The surface at issue here is awkward because it asks for several things at once. Basic side chains sit close to acidic ones, so a charge that suits one neighbor can repel the next, and between them lie greasy patches of leucine, proline and tryptophan that offer no charge to pair with. A binder has to sort its charges correctly and still cover the hydrophobic ground.

The target is a TF-B3 domain-containing protein from Gossypium (cotton); B3 domains are plant DNA-binding modules. The binder is a nanobody, which meets its target mainly through three loops, CDR1, CDR2 and CDR3. Both the structures and the verdicts on binding below are computed from predicted complexes; none of them is a laboratory measurement. Numbering runs sequentially along each chain as shown.

Target: MTEKFKVVLDQIKKEKLRFHHSGGALPTVSSDLPVRDENGRSWKFNCKSEGGNFFSLSGTEWRSFAKSKVNPMVTLYWEEDEHVYTIRVRNF

Starting nanobody: QVQLVESGGGLVRTGGSLRLSCAASGSTSGISDMKWYRQAPGLQREWIATISRRGRTYYASSVEGRFTGSRENEETVYLYLNNLEPEDTAVYYCEVYLYKSGRFYWGQGTQVTVSS

Predicted structure:
Amino acid sequence: MTEKFKVVLDQIKKEKLRFHHSGGALPTVSSDLPVRDENGRSWKFNCKSEGGNFFSLSGTEWRSFAKSKVNPMVTLYWEEDEHVYTIRVRNF
Amino acid sequence: QVQLVESGGGLVRTGGSLRLSCAASGSTSGISDMKWYRQAPGLQREWIATISRRGRTYYASSVEGRFTGSRENEETVYLYLNNLEPEDTAVYYCEVYLYKSGRFYWGQGTQVTVSS
């Protein structure tokens, strides 16, 4: 399991999270990225290339995922054995 | 290219059971989660189950306890539908995502109809 990013979401990031990513399975054009949460729910976050190695997560499911939390710290992982992105939430 | 075929749907009475199958074929390297969705007439498609590459199972609350997923191998999963109710009437779909190509694949669906 490889950590891709760890970030605390503020109001701006709850609407759209921009992050740096080099290599891996992320789409090169705007498309849905399937991400599994700790309960097994699969989210389809809109994932868009922002140029260079920058990407963004946004869209209705991203906002829905982020909205129910107070200042969450989110961590995205790539799970090699499962071939899936997973996301964890830790509230502070 | 990946082709998905769902099968096992049919007409059953309330309280009945069915086993659905989903088989992937073609260039199946890189399949991870195999997911079950359903769509009832006039409603949006609803996620109901995930069977991970390693065989872990996850369920929507609406079906937990009644439906059981299993994975035979990397290309084939089953969904056992038990204690069926008329509200379970829907077309049941299987979906995969291939992370290397960034593509989703769906089957044609299999109809489940539960009569009172």

In the starting model, the binder's CDR1 places Asp33 in a salt bridge with the target's Arg36, though near the target's Glu82 as well. Ser32 hydrogen-bonds to the backbone of the target's His83, and Lys35 hydrogen-bonds to the target's Ser42. From CDR2, Ser52 and Arg54 address the target's acidic pair, Asp81 and Glu82, while Tyr58 hydrogen-bonds to Arg36 and packs around it. CDR3 supplies Glu95, paired with the target's Lys44, and three aromatics: Tyr97 against Pro34, Tyr99 against Ala25, Trp78 and His83, and Phe104 against Asp32, Pro34 and Lys44. This design is the first reference.

Let's talk about G102F, in CDR3. It is predicted to help binding to the target. Gly102 has no steady contact, whereas Phe102 packs against the target's Ala25, Leu26 and Pro27. Binder Tyr99 gives up its own contact with Ala25 in the process. The likely gain is hydrophobic: an aromatic ring now covers a nonpolar loop that glycine leaves exposed. Phe102 is carried into the new reference.

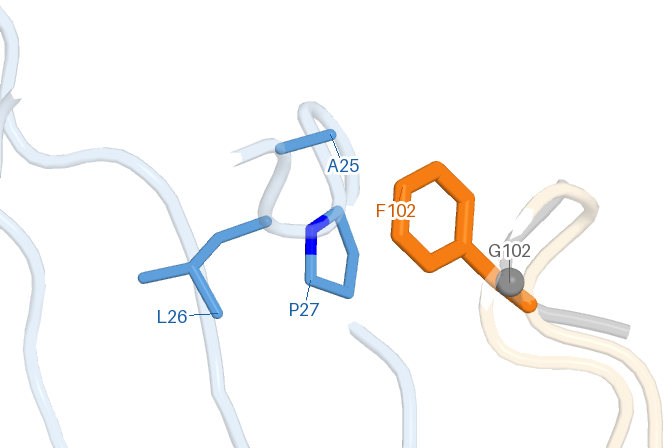
Close-up of G102F, with the old side chain in gray, the new one in orange and the target's Ala25, Leu26 and Pro27 in blue. Throughout, dashed lines are the polar contacts of just the one model drawn; the text counts only contacts that most of the models share.

When D33G is introduced in CDR1, the complex with the target is predicted to be weaker. Asp33 forms a salt bridge with the target's Arg36, and glycine, having no side chain, makes no steady contact at all. Neighboring Ser32 also loses its hydrogen bond to the backbone of the target's His83. The simplest inference is that Arg36 misses its negative partner, even though removing Asp33 also relieves its closeness to the target's Glu82. The reference keeps Asp33.

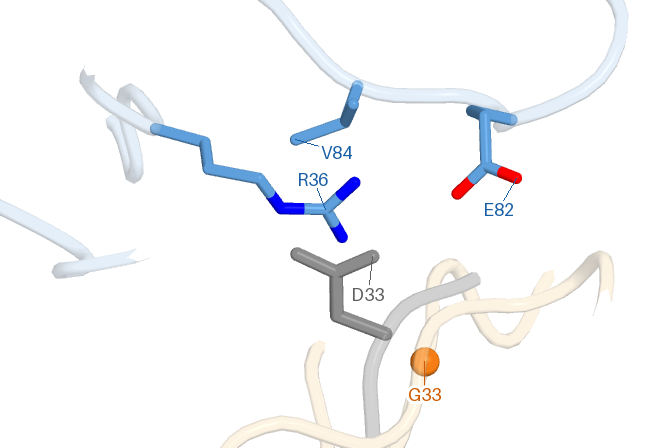
Close-up of D33G, with the target's Arg36, Glu82 and Val84.

In the event of D33W/Y58H/Y97L, which touches all three loops, affinity for the target will probably decrease sharply. In the reference, Asp33 and Tyr58 both engage the target's Arg36, by salt bridge and hydrogen bond respectively, and Tyr97 packs on Pro34. The variant has no reliably predicted placement on the target, so its new contacts can't be read. Losing the negative charge opposite Arg36 is a plausible contributor, but the three replacements can't be separated. None is kept.

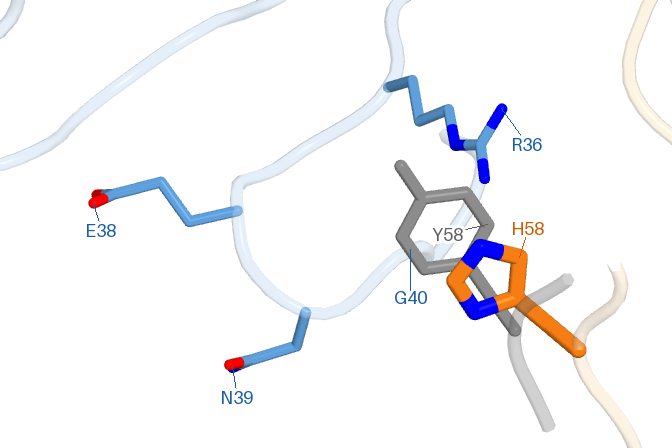
Close-up of Y58H, with the target's Arg36, Glu38, Asn39 and Gly40.

Taken together, D33E/F102G/R103T appears to disfavor binding in the prediction. Glu33 preserves the salt bridge with the target's Arg36 and adds packing on Val84. Gly102, however, abandons the target's Ala25, Leu26 and Pro27, and residue 103 makes no steady contact as either arginine or threonine. Elsewhere, the binder's Thr50 loses a hydrogen bond to the backbone of the target's Gly40, and Tyr58 no longer packs on Asn39, while Arg53 gains a backbone hydrogen bond to Glu82. The lost hydrophobic cover at 102 probably matters, since adding it alone was predicted to be favorable, but the share owed to Glu33 is unknown. The reference stands.

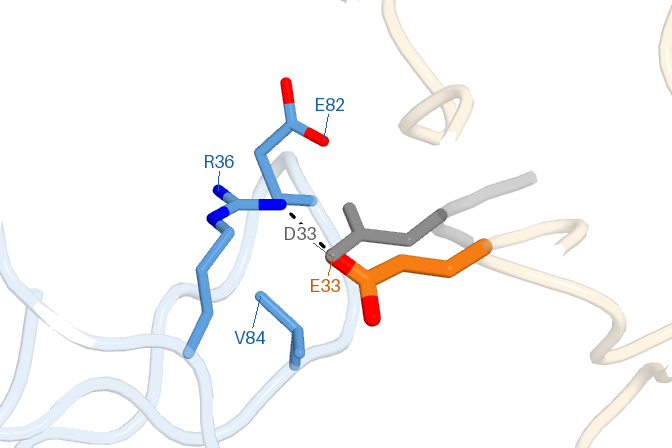
Close-up of D33E, with the target's Arg36, Glu82 and Val84.

Engagement of the target by the D33Y/S52H/Y99T variant is predicted to wane severely. The reference has Asp33 paired with the target's Arg36, Ser52 hydrogen-bonded to Glu82, and Tyr99 packed on Trp78 and His83. With all three replaced, the model no longer settles on a trustworthy way of docking, so there is no new interface to interpret. Tyrosine can't supply the charge of Asp33, and threonine offers far less surface than Tyr99; either could contribute. All three original residues stay.

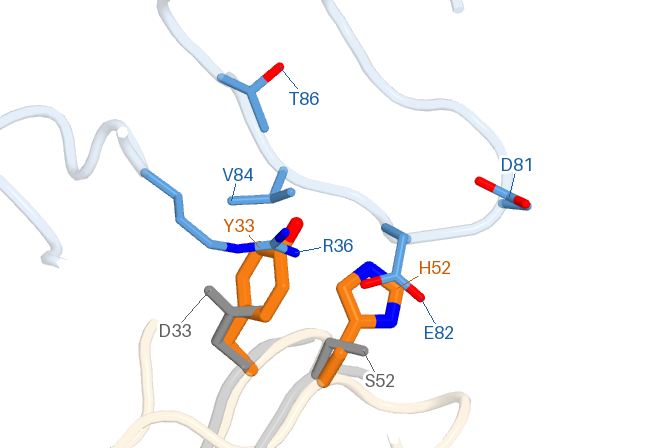
Close-up of D33Y and S52H, with the variant laid onto the earlier design's pose and the target's Arg36, Asp81, Glu82, Val84 and Thr86 shown.

Let's talk about Y97F, in CDR3. It is predicted to hurt binding to the target. The replacement removes only a hydroxyl group, and Phe97 packs on the target's Pro34 just as Tyr97 does. Binder Phe102 even picks up packing on Leu33. The listed contacts therefore don't explain the loss. Tyrosine's polarity may be useful here, but no contact in the model demonstrates it. Tyr97 remains.

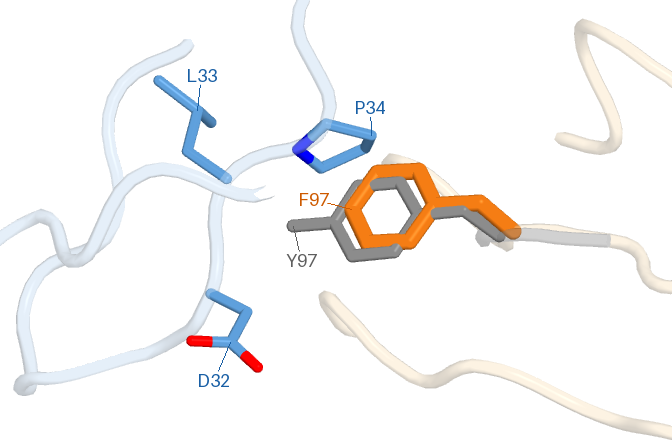
Close-up of Y97F, with the target's Asp32, Leu33 and Pro34.

When S32F/R54L/Y99W is introduced, one replacement per loop, the complex with the target is predicted to be tighter. Phe32 keeps its packing on the target's His83 but loses the hydrogen bond to that residue's backbone. Leu54 still packs on Asp81 and Glu82 without the salt bridge to Asp81, and Arg53 loses its contacts with this region too. Trp99, by contrast, extends from Trp78 and His83 to Leu33, Pro34 and Tyr85, and hydrogen-bonds to the backbone of His83. That larger aromatic surface is the likeliest compensation for the polar losses, though the trio doesn't isolate it. All three enter the reference.

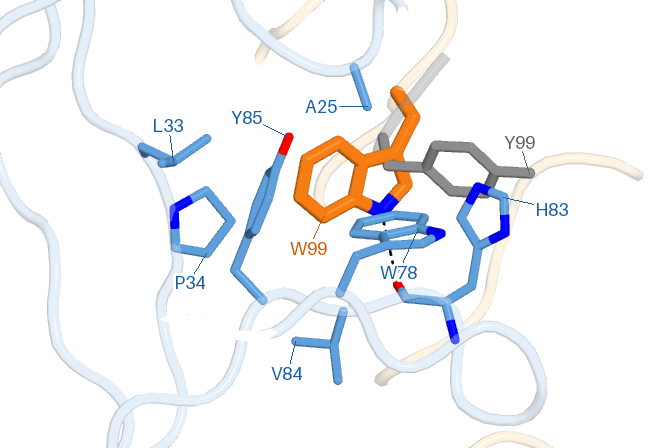
Close-up of Y99W, with the target's Ala25, Leu33, Pro34, Trp78, His83, Val84 and Tyr85.

In the event of G30S, in CDR1, affinity for the target will probably stay put. Neither Gly30 nor Ser30 has a steady contact with the target, so a small polar side chain here has little to act on. The reference retains glycine.

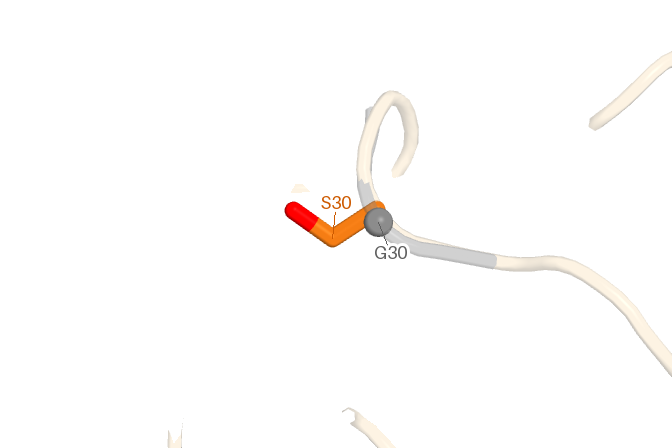
Close-up of G30S, where no target residue is close enough to be drawn.

Taken together, F32L/S52F/Y58L appears to disfavor binding strongly in the model. Leu32 makes only marginal contact with the target's Glu82 and His83, where Phe32 packed on His83. Phe52 swaps a hydrogen bond to Glu82 for packing on Arg36 and Gly40, and Leu58 keeps packing on Gly40 but loses both the hydrogen bond to and the packing on Arg36. Binder Lys35 and Trp47 also lose packing, on Ser42 and Gly40 respectively. Replacing two hydrogen-bonding side chains with hydrocarbon ones probably suits this charged stretch poorly, although the individual effects remain mixed. Nothing is carried forward.

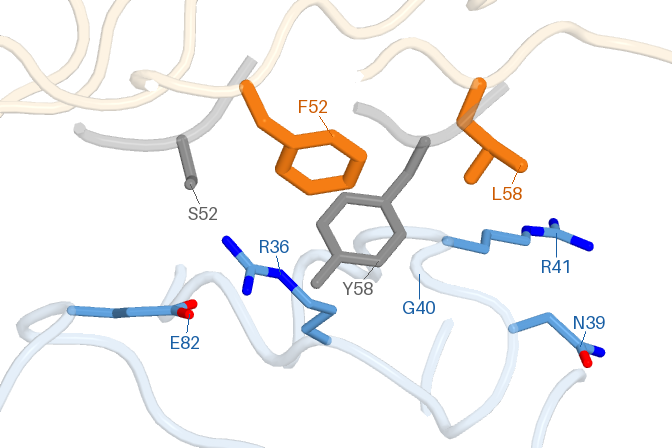
Close-up of Y58L and S52F, with the target's Arg36, Asn39, Gly40, Arg41 and Glu82.

Engagement of the target by the R56K variant is predicted to persist unchanged. In CDR2 of the current reference, Arg56 only grazes the target's Glu82, and Lys56 does the same. Both carry a positive charge, which probably makes them interchangeable in so light a contact. Arginine stays.

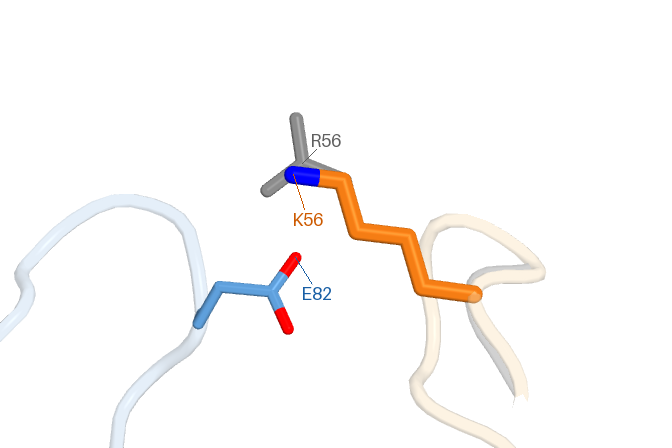
Close-up of R56K, with the target's Glu82.

Let's talk about F32L/T50N/F104R. It is predicted to hurt binding to the target badly. Arg104 forms a salt bridge with the target's Asp32 but also sits near the like-charged Lys44, and the packing of Phe104 on Pro34 disappears. Trp99 loses Leu33, Pro34 and its hydrogen bond to the His83 backbone. There are gains: Asn50 hydrogen-bonds to the backbone of Gly40, Arg53 to the backbone of Asp81, and Arg56 pairs with Glu82, while Leu32 still packs on His83. They evidently don't compensate. Placing a positive charge beside Lys44 is a reasonable suspect, but not an isolated one. The reference is unchanged.

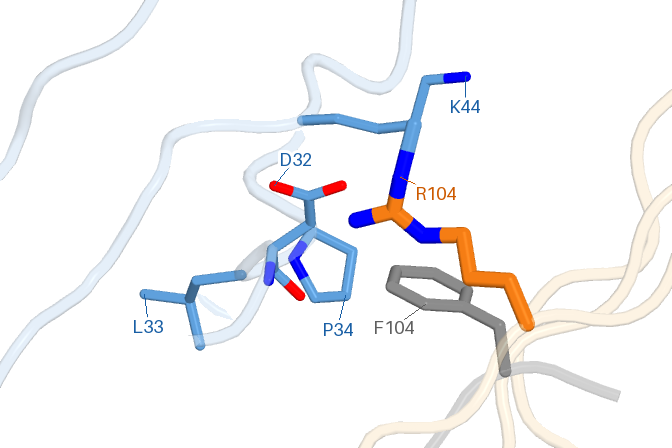
Close-up of F104R, with the target's Asp32, Leu33, Pro34 and Lys44.

When L54N is introduced in CDR2, the complex with the target is predicted to be no different. Yet Leu54 packs on the target's Asp81 and Glu82, while Asn54 has no steady contact, and Ser52 loses its hydrogen bond to Glu82. The contacts would suggest a penalty, and they don't explain why none appears. At the least, leucine's packing seems dispensable in this setting. Leu54 is retained.

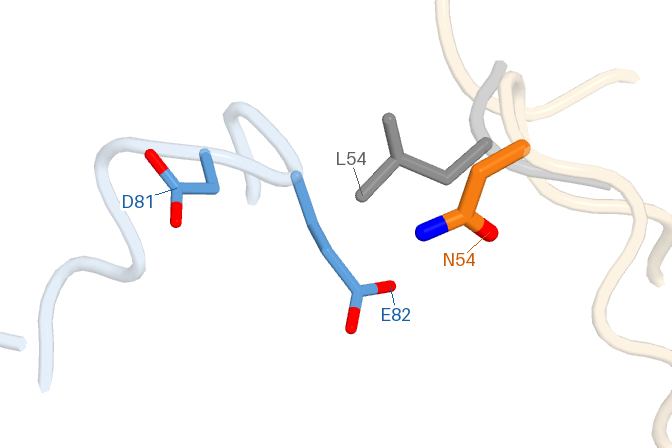
Close-up of L54N, with the target's Asp81 and Glu82.

In the event of T28K/F32S/L98D, affinity for the target will probably increase. Ser32 restores the hydrogen bond to the backbone of the target's His83 while still packing on that residue. Nearby, Arg53 packs on Glu82 and hydrogen-bonds to it through its backbone, as does the backbone of Leu54. Lys28 in CDR1 and Asp98 in CDR3 make no steady contact, nor did their predecessors. The recovered polar contacts are a plausible reason, but the contributions of the two new charges can't be separated from them. All three replacements join the reference.

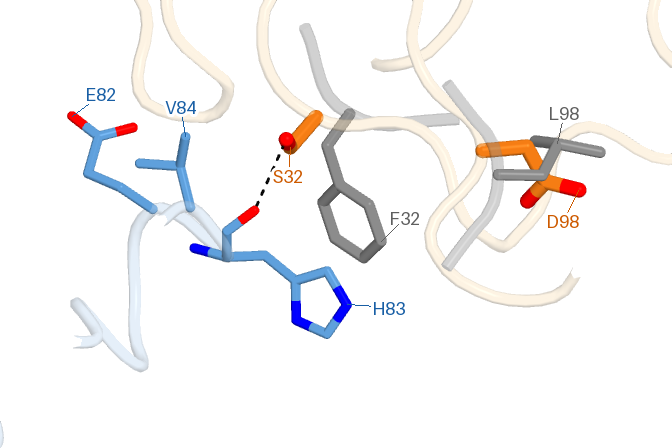
Close-up of F32S and L98D, with the target's Glu82, His83 and Val84.

Taken on its own, D33V appears to disfavor binding strongly in the prediction. The salt bridge from Asp33 to the target's Arg36 vanishes, and Val33 only brushes Arg36 and Val84. Lys35 loses packing on Ser42, and Trp47 loses Gly40 and Arg41. An uncharged, hydrophobic side chain can't answer Arg36's positive charge, which is the likely problem. Asp33 stays.

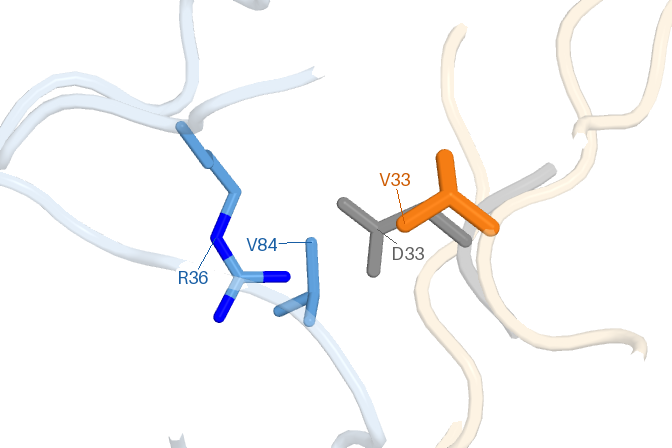
Close-up of D33V, with the target's Arg36 and Val84.

Engagement of the target by the S32N/R53I/Y97R variant is predicted to wane drastically. The reference uses Ser32 at the target's His83, Arg53 at Asp81 and Glu82, and Tyr97 at Pro34. Once they change together, the predicted docking is too uncertain to yield dependable contacts. Arg97 exchanges an aromatic ring for a positive charge where the ring had packed on proline, a probable mismatch, though the other two replacements may share the blame. None is adopted.

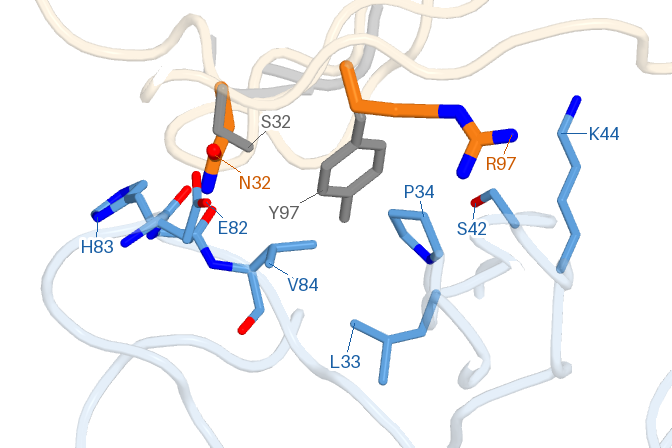
Close-up of Y97R and S32N, with the variant laid onto the earlier design's pose and the target's Leu33, Pro34, Ser42, Lys44, Glu82, His83 and Val84 shown.

Let's talk about R56H/Y97W/W99M. It is predicted to hurt binding to the target severely. His56 replaces the salt bridge to the target's Glu82 with a hydrogen bond. Trp97 packs on Leu33 as well as Pro34, but Met99 retains only Trp78 and His83, losing Leu33, Pro34, Val84, Tyr85 and the hydrogen bond to the His83 backbone. The shrunken contact at 99 is the most visible deficit and a likely contributor, without being a proven sole cause. The reference holds.

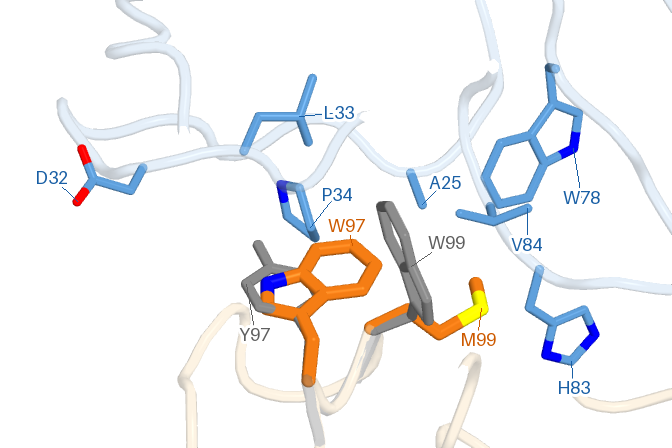
Close-up of W99M and Y97W, with the target's Ala25, Asp32, Leu33, Pro34, Trp78, His83 and Val84.

When R53N/L54N/W99T is introduced, the complex with the target is predicted to be weaker. Thr99 barely reaches the target's His83, so nearly all of Trp99's broad contact is gone. Asn53 hydrogen-bonds to the backbone of Glu82 but no longer reaches Asp81, and Asn54 packs on Glu82 alone. Asp33 gains packing on Arg36, while Tyr58 loses its hydrogen bond there. Threonine is probably too small to replace tryptophan on this hydrophobic surface, although the asparagines may contribute. These replacements are not kept.

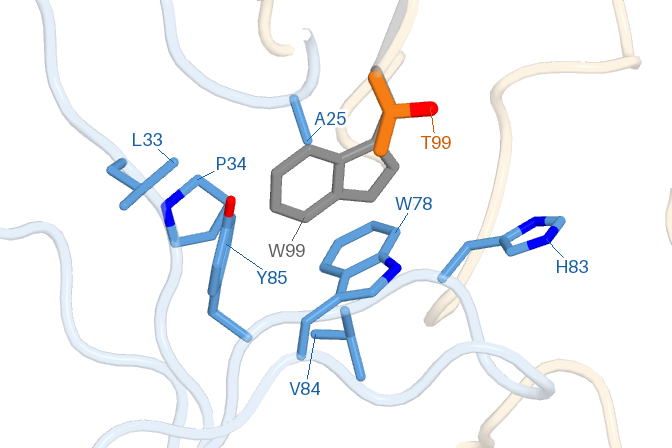
Close-up of W99T, with the target's Ala25, Leu33, Pro34, Trp78, His83, Val84 and Tyr85.

The overall best is therefore the reference established by T28K/F32S/L98D. Relative to the starting nanobody it carries T28K, R54L, L98D, Y99W and G102F, with Ser32 back to its original identity, and its predicted binding is far better.

Best design: QVQLVESGGGLVRTGGSLRLSCAASGSKSGISDMKWYRQAPGLQREWIATISRLGRTYYASSVEGRFTGSRENEETVYLYLNNLEPEDTAVYYCEVYDWKSFRFYWGQGTQVTVSS

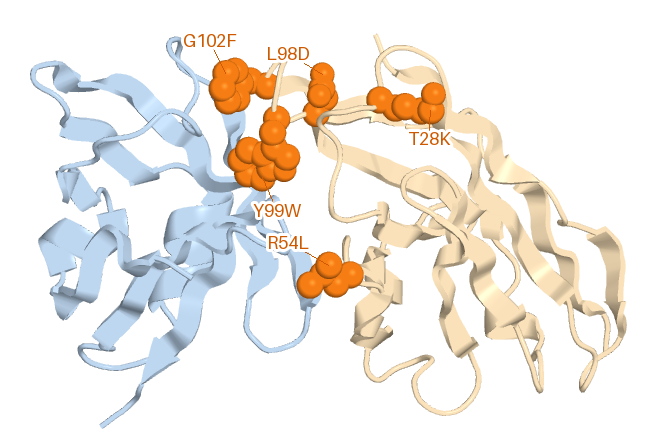
The whole final complex, with the target in pale blue, the binder in pale orange and the side chains that differ from the start as orange spheres.

What the predictions favor at this site is a binder that answers the charges individually and covers the hydrophobic ground with aromatic rings. The clearest charge requirement is at binder position 33, opposite the target's Arg36. Aspartate is the best residue tried; glycine and valine are each predicted to be worse on their own, and glutamate, which keeps the salt bridge, appears only in a combination predicted to be weaker. Nearby, Tyr58 hydrogen-bonds to Arg36 and Ser52 to Glu82, and the sets replacing them score poorly in the model, though always in company.

In CDR3, position 102 favors phenylalanine over glycine against the target's Ala25, Leu26 and Pro27. Position 99 seems to want a large aromatic: tryptophan arrives in a trio predicted to be favorable, and sets that put threonine or methionine there are predicted to be worse. Tyrosine is preferred at 97, where even phenylalanine carries a predicted cost, for reasons the contacts leave open. Phe104 is best left alone on present evidence, since the arginine tried there sits beside the target's Lys44, in a combination with a poor predicted outcome.

Other positions look more tolerant. Taken singly, lysine is predicted to do as well as arginine at 56, asparagine as well as leucine at 54, and serine as well as glycine at 30, though the first two were tested before Arg56 and Leu54 gained their final contacts with Glu82. Position 32 is unsettled, because phenylalanine and serine each arrive in a set with a predicted gain. Lys28 and Asp98 belong to the best design, but their individual value is untested. The main things to avoid, as far as the predictions show, are an uncharged residue facing Arg36, a small side chain where Trp99 spreads out and, more tentatively, added positive charge near Lys44.